# Reshaping a minibinder for a DUF5615 protein

The target was a DUF5615 domain-containing protein from Actinomycetota: MKLLLDEMLSPVIARELRKRGHDVESVAGNPGREAMSDPEVLVFARTEHRAIVTNNLRDYRPLHNEAIVPGGNGHFGMIFIPGSYRRTRADTGRIIAALEAILAKQPGETDLINGETWL

The starting design was a 73-residue minibinder: SLEELEAALRQRLRERDRAAQQLDDDPDPNDDPDVDPDTPEGRQRFERYEQRERDYQKAAQAFQKAWRALQAA

The site on the target included a helical stretch bearing Leu57, Arg58, Arg61, Asn65 and Ile68, a strand carrying Glu116 and Trp118, the loop leading into that strand, and a segment running from Pro82 to Arg87. The binder met this surface with two helices and the loop between them. All structures and outcomes here were computed rather than measured, so read every effect on binding as a prediction.

## Along the binder's two helices

The first variant put tryptophan in place of Ala20, glutamine in place of Asn30, phenylalanine in place of Glu53 and tyrosine in place of Arg68. Ala20 had rested against target Arg61, Asn30 and Glu53 had hydrogen-bonded to the target's Gly83 backbone, and Arg68 had only grazed the surface.

So, this variant versus the starting design: it was predicted to bind far more weakly, with no reliable placement on the target. Added bulk or lost hydrogen bonds could have been responsible.

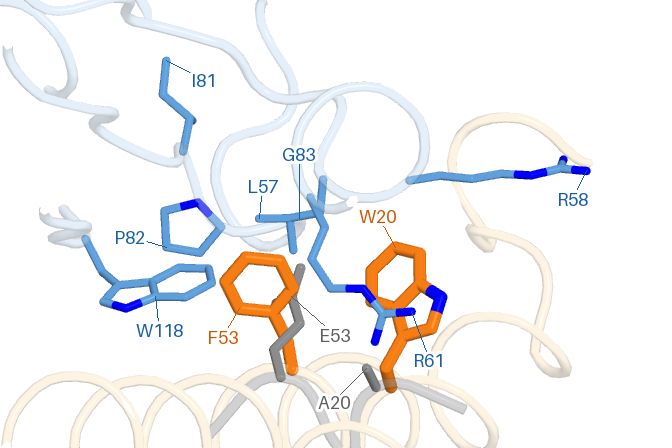
Phenylalanine in place of Glu53 and tryptophan in place of Ala20 near target Arg61, Gly83 and Trp118, with old side chains gray, new ones orange and target residues blue. These views use one predicted model apiece and draw its polar contacts as dashes; only those that persist from model to model count as bonds in the text.

Next came glutamine in place of Glu47, a second-helix residue with no lasting target contact. Honestly, the mutant looked like a wash in the predictions, and the starting design remained the current lead. Glutamine did not engage the target either, which probably explains the indifference.

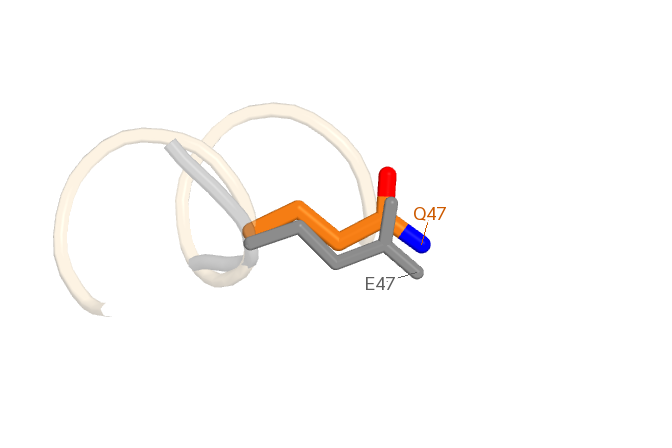
Glutamine in place of Glu47, with no target residue near enough to draw.

Serine in place of Arg16 changed a first-helix residue that had hydrogen-bonded to target Asn65. The variant, set against the current lead, was predicted to be a roughly equivalent binder and was not kept. Serine only brushed target Arg61, whose salt bridge moved from binder Asp24 to Asp17. Rearranged contacts may have offset the missing hydrogen bond.

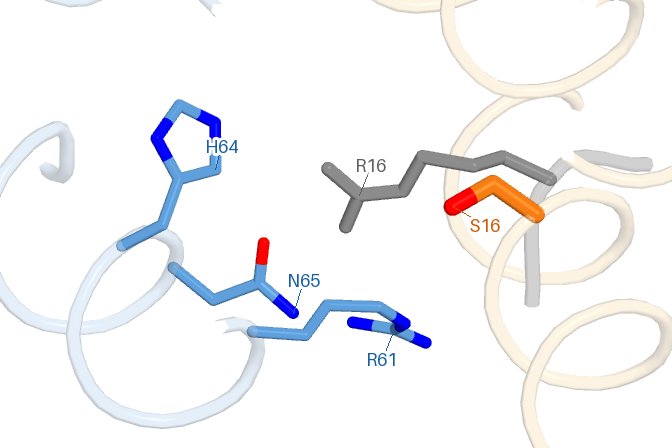
Serine in place of Arg16, beside target Arg61, His64 and Asn65.

Tyrosine then went in place of Glu53, which had lain against target Pro82 and Trp118 while bonding to the Gly83 backbone. So, the Tyr53 variant versus the current lead: predicted binding was weaker. No dependable bound arrangement emerged, perhaps because a large ring could not reproduce glutamate's fit against the backbone.

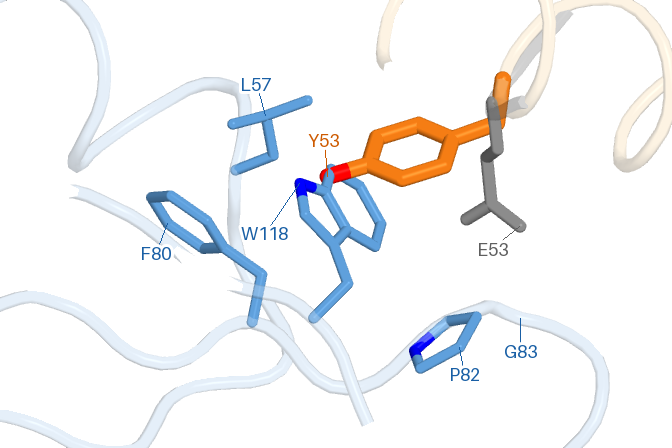
Tyrosine in place of Glu53, overlaid on the earlier design's pose near target Pro82, Gly83 and Trp118.

## Around target Asn114 and Asn65

Glycine in place of Ala20 was paired with tyrosine in place of Arg68. The alanine had touched target Arg61, while the arginine had skimmed target Asp111 and Ile113. Honestly, the double mutant looked like an improvement in the predictions, and it became the current lead.

Tyr68 hydrogen-bonded to the target's Ile113 backbone, Gly20 hardly reached target Arg61, and binder Pro37 settled against target Arg86. The new hydrogen bond is a plausible contributor, although neither change was tested alone.

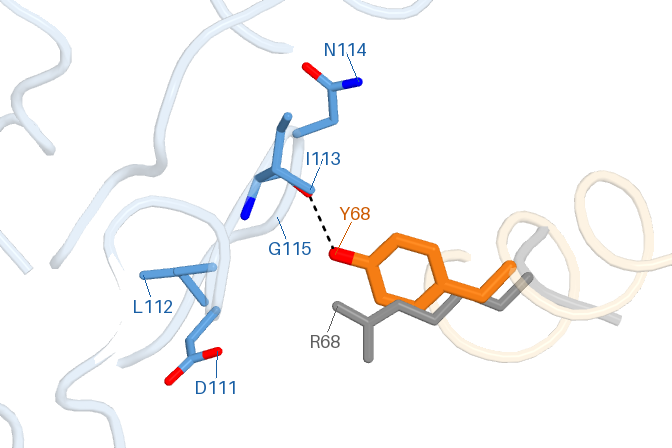
Tyrosine in place of Arg68, alongside target residues Asp111 through Gly115.

One position earlier, tyrosine went in place of Trp67, which had leaned on target Asn114. The variant, set against the current lead, was predicted to be a far stronger binder, and the change was carried forward.

Tyr67 lay against target Ile68 and Asn114 and hydrogen-bonded to the latter. On the first helix, Arg16 gained a salt bridge to target Glu116, and Asp17 engaged target Arg61 and Asn65. A smaller ring tipped with a hydroxyl seems to have suited this partly greasy, partly polar spot, possibly seating the whole binder better.

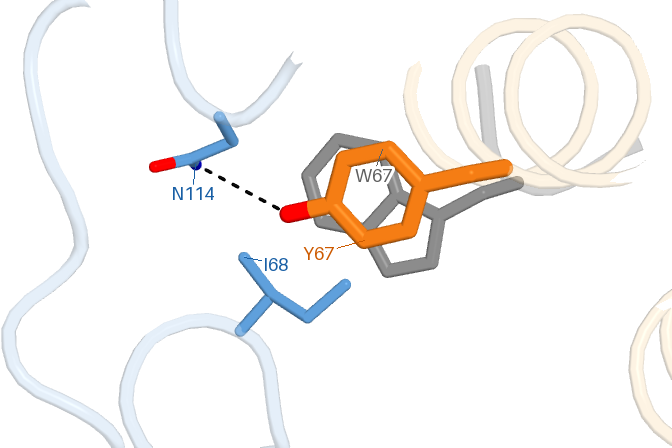
Tyrosine in place of Trp67, with target Ile68 and Asn114.

Phenylalanine in place of Leu13 enlarged a first-helix side chain that had scarcely reached target Asn65. So, the Phe13 variant versus the current lead: it was predicted to bind more tightly, and it took over. The ring rested against that asparagine, and the extra coverage apparently outweighed the loss of binder Asp17's hydrogen bond to the same residue.

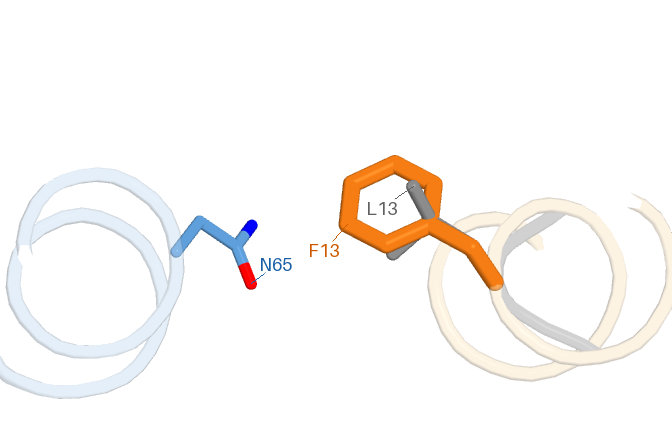
Phenylalanine in place of Leu13, next to target Asn65.

## Target Gly83, Trp118 and the flanking arginines

Serine in place of Glu53 shortened the side chain that met target Pro82, Gly83 and Trp118. Honestly, the mutant looked like a large step backward in predicted binding. Serine made no sustained contact, presumably being too short to reach. Binder Tyr49 came to rest against target Gly83, but that evidently did not compensate.

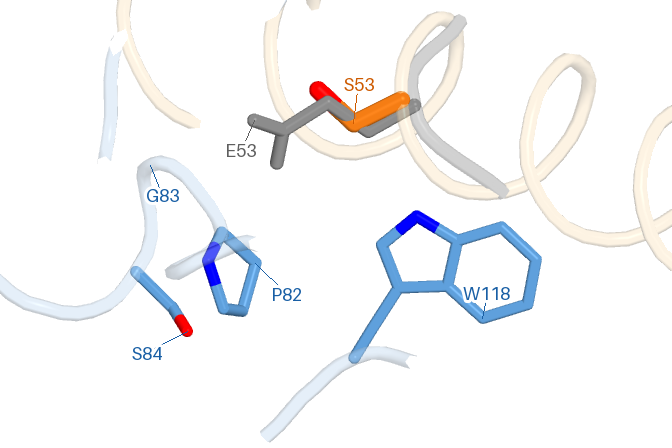
Serine in place of Glu53, near target Pro82, Gly83, Ser84 and Trp118.

Another variant combined isoleucine in place of Phe13, aspartate in place of Glu53, alanine in place of Tyr56 and phenylalanine in place of Gln57. Phe13 had covered target Asn65, and the others had all touched target Trp118. Tyr56 had also contacted target Leu57 and Arg61 and hydrogen-bonded to Glu116.

This variant, set against the current lead, was predicted to be a far weaker binder and could not be placed with confidence. Removing the Tyr56 ring while shortening Glu53 may have hollowed out the middle of the interface.

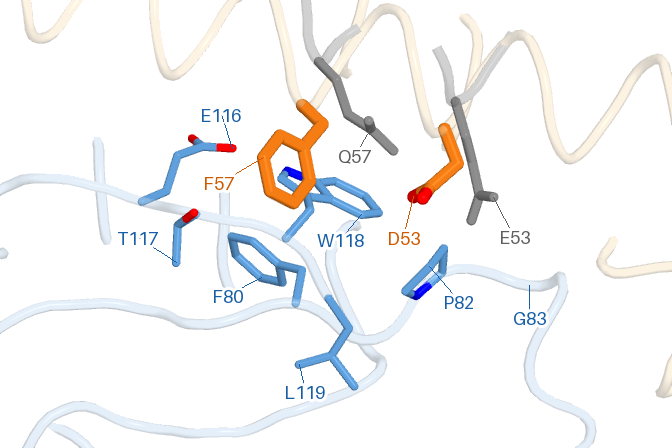
Aspartate in place of Glu53 and phenylalanine in place of Gln57, overlaid on the earlier design's pose near target Gly83, Glu116 and Trp118.

Then came glutamate in place of Arg16, asparagine in place of Asp24, serine in place of Asn30 and phenylalanine in place of Tyr68. Arg16 and Asp24 had formed salt bridges with target Glu116 and Arg61, respectively, while Asn30 and Tyr68 had bonded to the target backbone at Gly83 and Ile113.

So, this variant versus the current lead: computed binding was far weaker, and no convincing complex formed. Disturbing so much polar pairing at once, including putting an acid near target Glu116, was the likely cost.

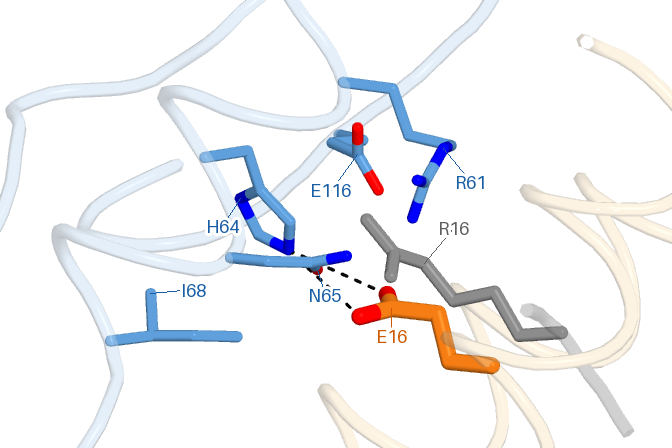
Glutamate in place of Arg16, among target Arg61, Asn65 and Glu116.

A different set put lysine in place of Phe13, glutamine in place of Arg16, tryptophan in place of Asp28 and histidine in place of Tyr49. Phe13 and Arg16 had met target Asn65, Arg16 and Asp28 had paired with target Glu116 and Arg87, and Tyr49 had grazed target Gly83. Honestly, the mutant looked like a step backward in the predictions.

Lys13 hydrogen-bonded to target Asn65, and Trp28 spread across target Gly83, Ser84, Arg86 and Arg87, but Gln16 and His49 made little or no contact. Binder Asn30 also shifted its bond from target Gly83 to Arg86. The new contacts may not have repaid those surrendered.

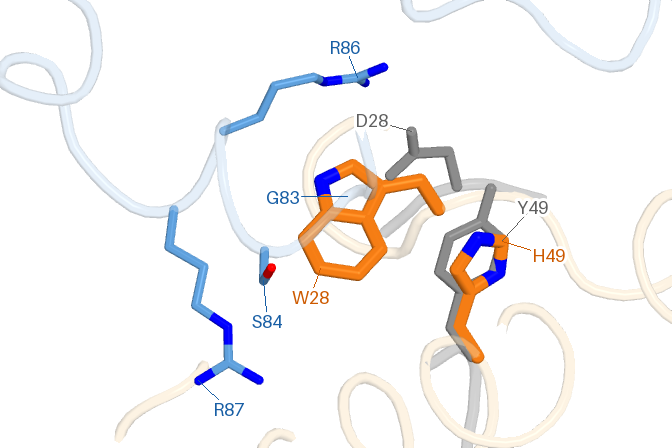
Tryptophan in place of Asp28 and histidine in place of Tyr49, by target Gly83, Ser84, Arg86 and Arg87.

The following variant carried glutamate in place of Asp17, isoleucine in place of Gln22, tryptophan in place of Phe46 and arginine in place of Gln57. Asp17 had paired with target Arg61, Gln22 had lacked a regular partner, and Phe46 and Gln57 had touched target Arg86 and Trp118, respectively. Set against the current lead, it was predicted to be a stronger binder, and all four changes were kept.

Glu17 held the salt bridge and also hydrogen-bonded to target Asn65, while Trp46 lay against target Gly83 and Arg87. Arg57 still touched target Trp118, and Ile22 stayed out of contact. Glutamate's longer reach may have helped, but the credit belongs to the group.

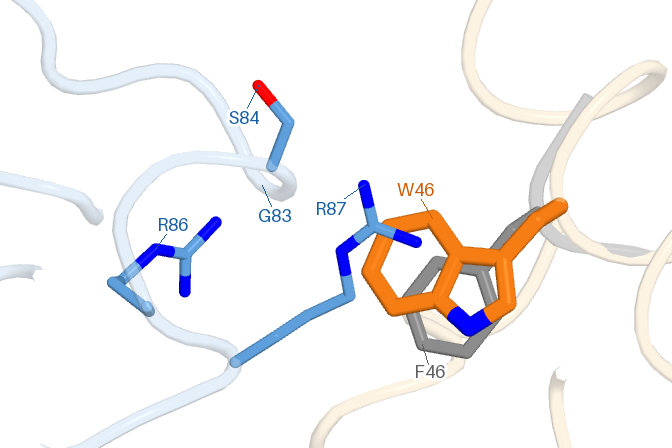
Tryptophan in place of Phe46, near target Gly83, Arg86 and Arg87.

## Across the site, from target Arg87 to Ile68

Next were glutamine in place of Asp24, leucine in place of Trp46, valine in place of Phe63 and asparagine in place of Gln64. In that order, the old residues had engaged the target at Arg58 and Arg61, at Gly83 and Arg87, at Ile68, and at Gly115 and the Glu116 backbone. So, this variant versus the current lead: it was expected to bind far more weakly.

Leu46 and Val63 fell out of contact, and Gln24 offered target Arg61 a hydrogen bond instead of a salt bridge. Asn64 preserved its predecessor's contacts, making the lost rings and charge the likelier causes.

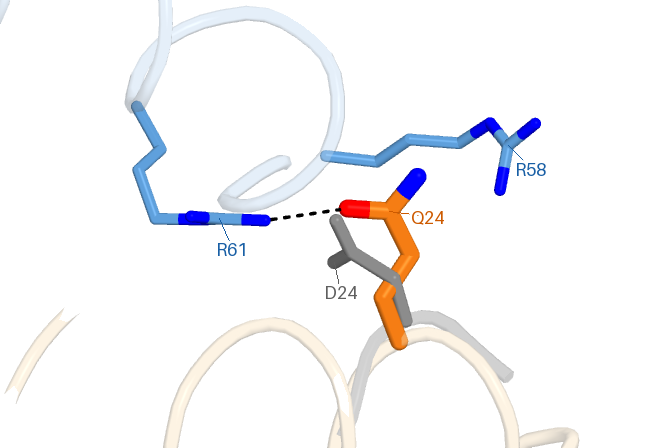
Glutamine in place of Asp24, with target Arg58 and Arg61.

Tyrosine in place of Trp46, on its own, exchanged the ring that lay on target Gly83 and Arg87. Honestly, the modeled mutant looked like a wash, so tryptophan stayed. Tyr46 rested on target Arg86, as phenylalanine once had, suggesting that different aromatic rings could find comparable support among these arginines.

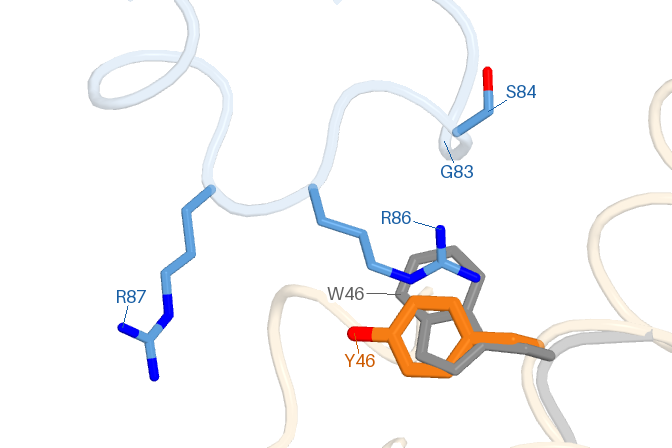
Tyrosine in place of Trp46, beside target Gly83, Arg86 and Arg87.

Arginine in place of Ala60 put a long, positive side chain where a methyl group had touched target Glu116. The variant, set against the current lead, was predicted to be a far weaker binder.

Arg60 touched that glutamate without forming a salt bridge. Meanwhile, binder Tyr56 lost its packing against it, and Asp24 lost its backbone hydrogen bond to target Arg58. Despite the complementary charge, arginine was probably too bulky for the gap.

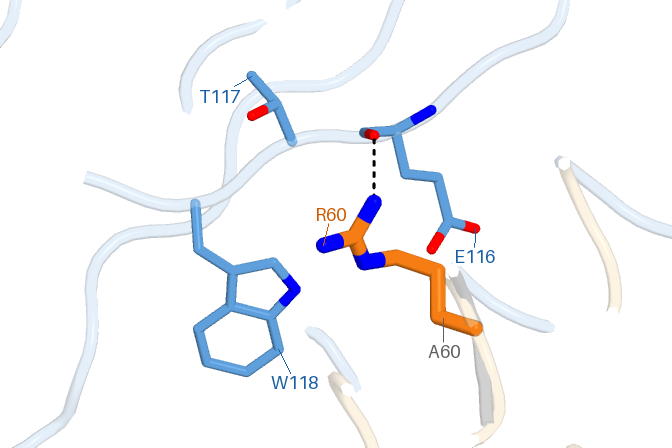
Arginine in place of Ala60, near target Glu116, Thr117 and Trp118.

Threonine in place of Asn30 came with lysine in place of Glu53, asparagine in place of Tyr56 and phenylalanine in place of Tyr68. Asn30 and Glu53 had hydrogen-bonded to target Gly83, and the tyrosines to target Glu116 and Ile113. So, this variant versus the current lead: predicted binding was far weaker, with no trustworthy placement. That fit the earlier results at position 53, though any of the changes could have contributed.

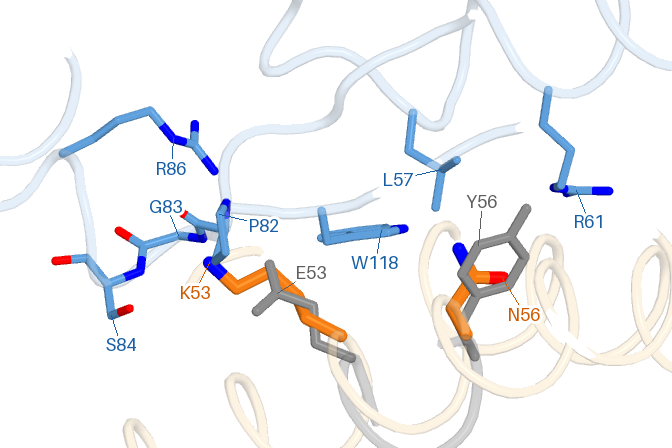
Asparagine in place of Tyr56 and lysine in place of Glu53, overlaid on the earlier design's pose near target Arg61, Gly83 and Trp118.

Another combination put lysine in place of Arg16, glycine in place of Asp28, aspartate in place of Tyr56 and asparagine in place of Arg57. Arg16 and Asp28 had paired with target Glu116 and Arg86, while Tyr56 and Arg57 had lain against target Trp118. Honestly, this mutant looked like a step backward in computed binding.

Lys16 kept its salt bridge but sat near the like charge of target Arg61, and Gly28 lost contact. Asp56 and Asn57 still touched target Trp118. Asp56 also paired with target Arg61, which lost its bridges to binder Glu17 and Asp24, so the new acid may simply have competed with existing partners.

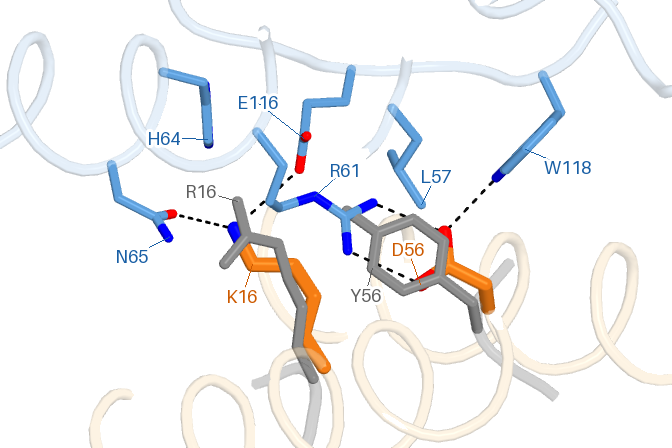
Lysine in place of Arg16 and aspartate in place of Tyr56, among target Arg61, Asn65, Glu116 and Trp118.

Isoleucine in place of Phe63 was joined by histidine in place of Gln64. Phe63 had leaned on target Ile68, while Gln64 had touched target Gly115 and bonded to the Glu116 backbone. The variant, set against the current lead, was predicted to be a far weaker binder. Neither new residue held on to the target, and binder Tyr67 slipped off target Ile68, suggesting that this end of the helix had loosened.

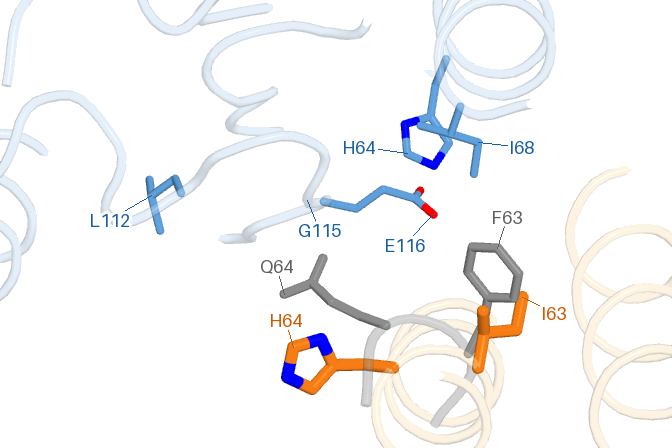
Histidine in place of Gln64 and isoleucine in place of Phe63, near target Ile68, Gly115 and Glu116.

## What this target wants from a binder

The best design overall was the twelfth variant: SLEELEAALRQRFRERERAGQILDDDPDPNDDPDVDPDTPEGRQRWERYEQRERDYRKAAQAFQKAYYALQAA

It differed from the start by Phe13, Glu17, Gly20, Ile22, Trp46, Arg57, Tyr67 and Tyr68. Its interface was modeled with confidence, and its predicted binding was far better than the starting design's.

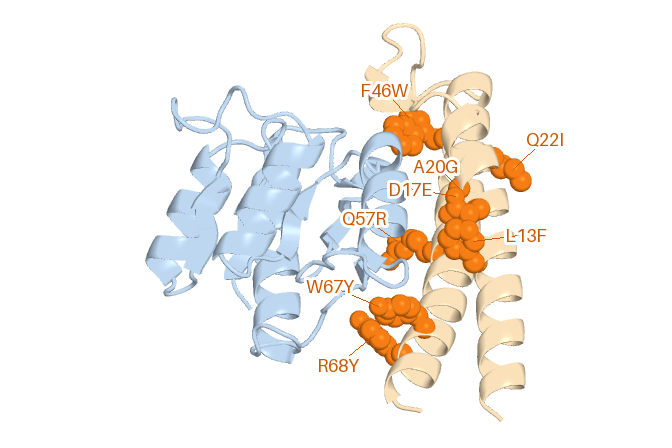
The whole final complex, with the target pale blue, the binder pale orange and side chains that differ from the start as orange spheres.

At the center, the predictions favored glutamate at binder position 53, reaching the target's Gly83 backbone, and a small residue at 60, opposite target Glu116. Tyrosine at 56 appeared to suit the space between target Leu57, Arg61 and Trp118, though it was never changed alone.

The clearest predicted gains came from tyrosine at 67, against target Ile68 and Asn114, and phenylalanine at 13, against target Asn65. Grouped changes gave less direct support to phenylalanine at 63, an amide side chain at 64, tyrosine at 68 and an aromatic ring at 46. They also pointed toward acids at 17, 24 and 28 to meet the target's arginines.

The predictions argued against shortening Glu53 or making it aromatic, crowding position 60, and trimming the aromatic contacts. They favored side chains whose size and reach fit the spot, since a new contact or an opposite charge did not reliably make up for disturbing the neighbors.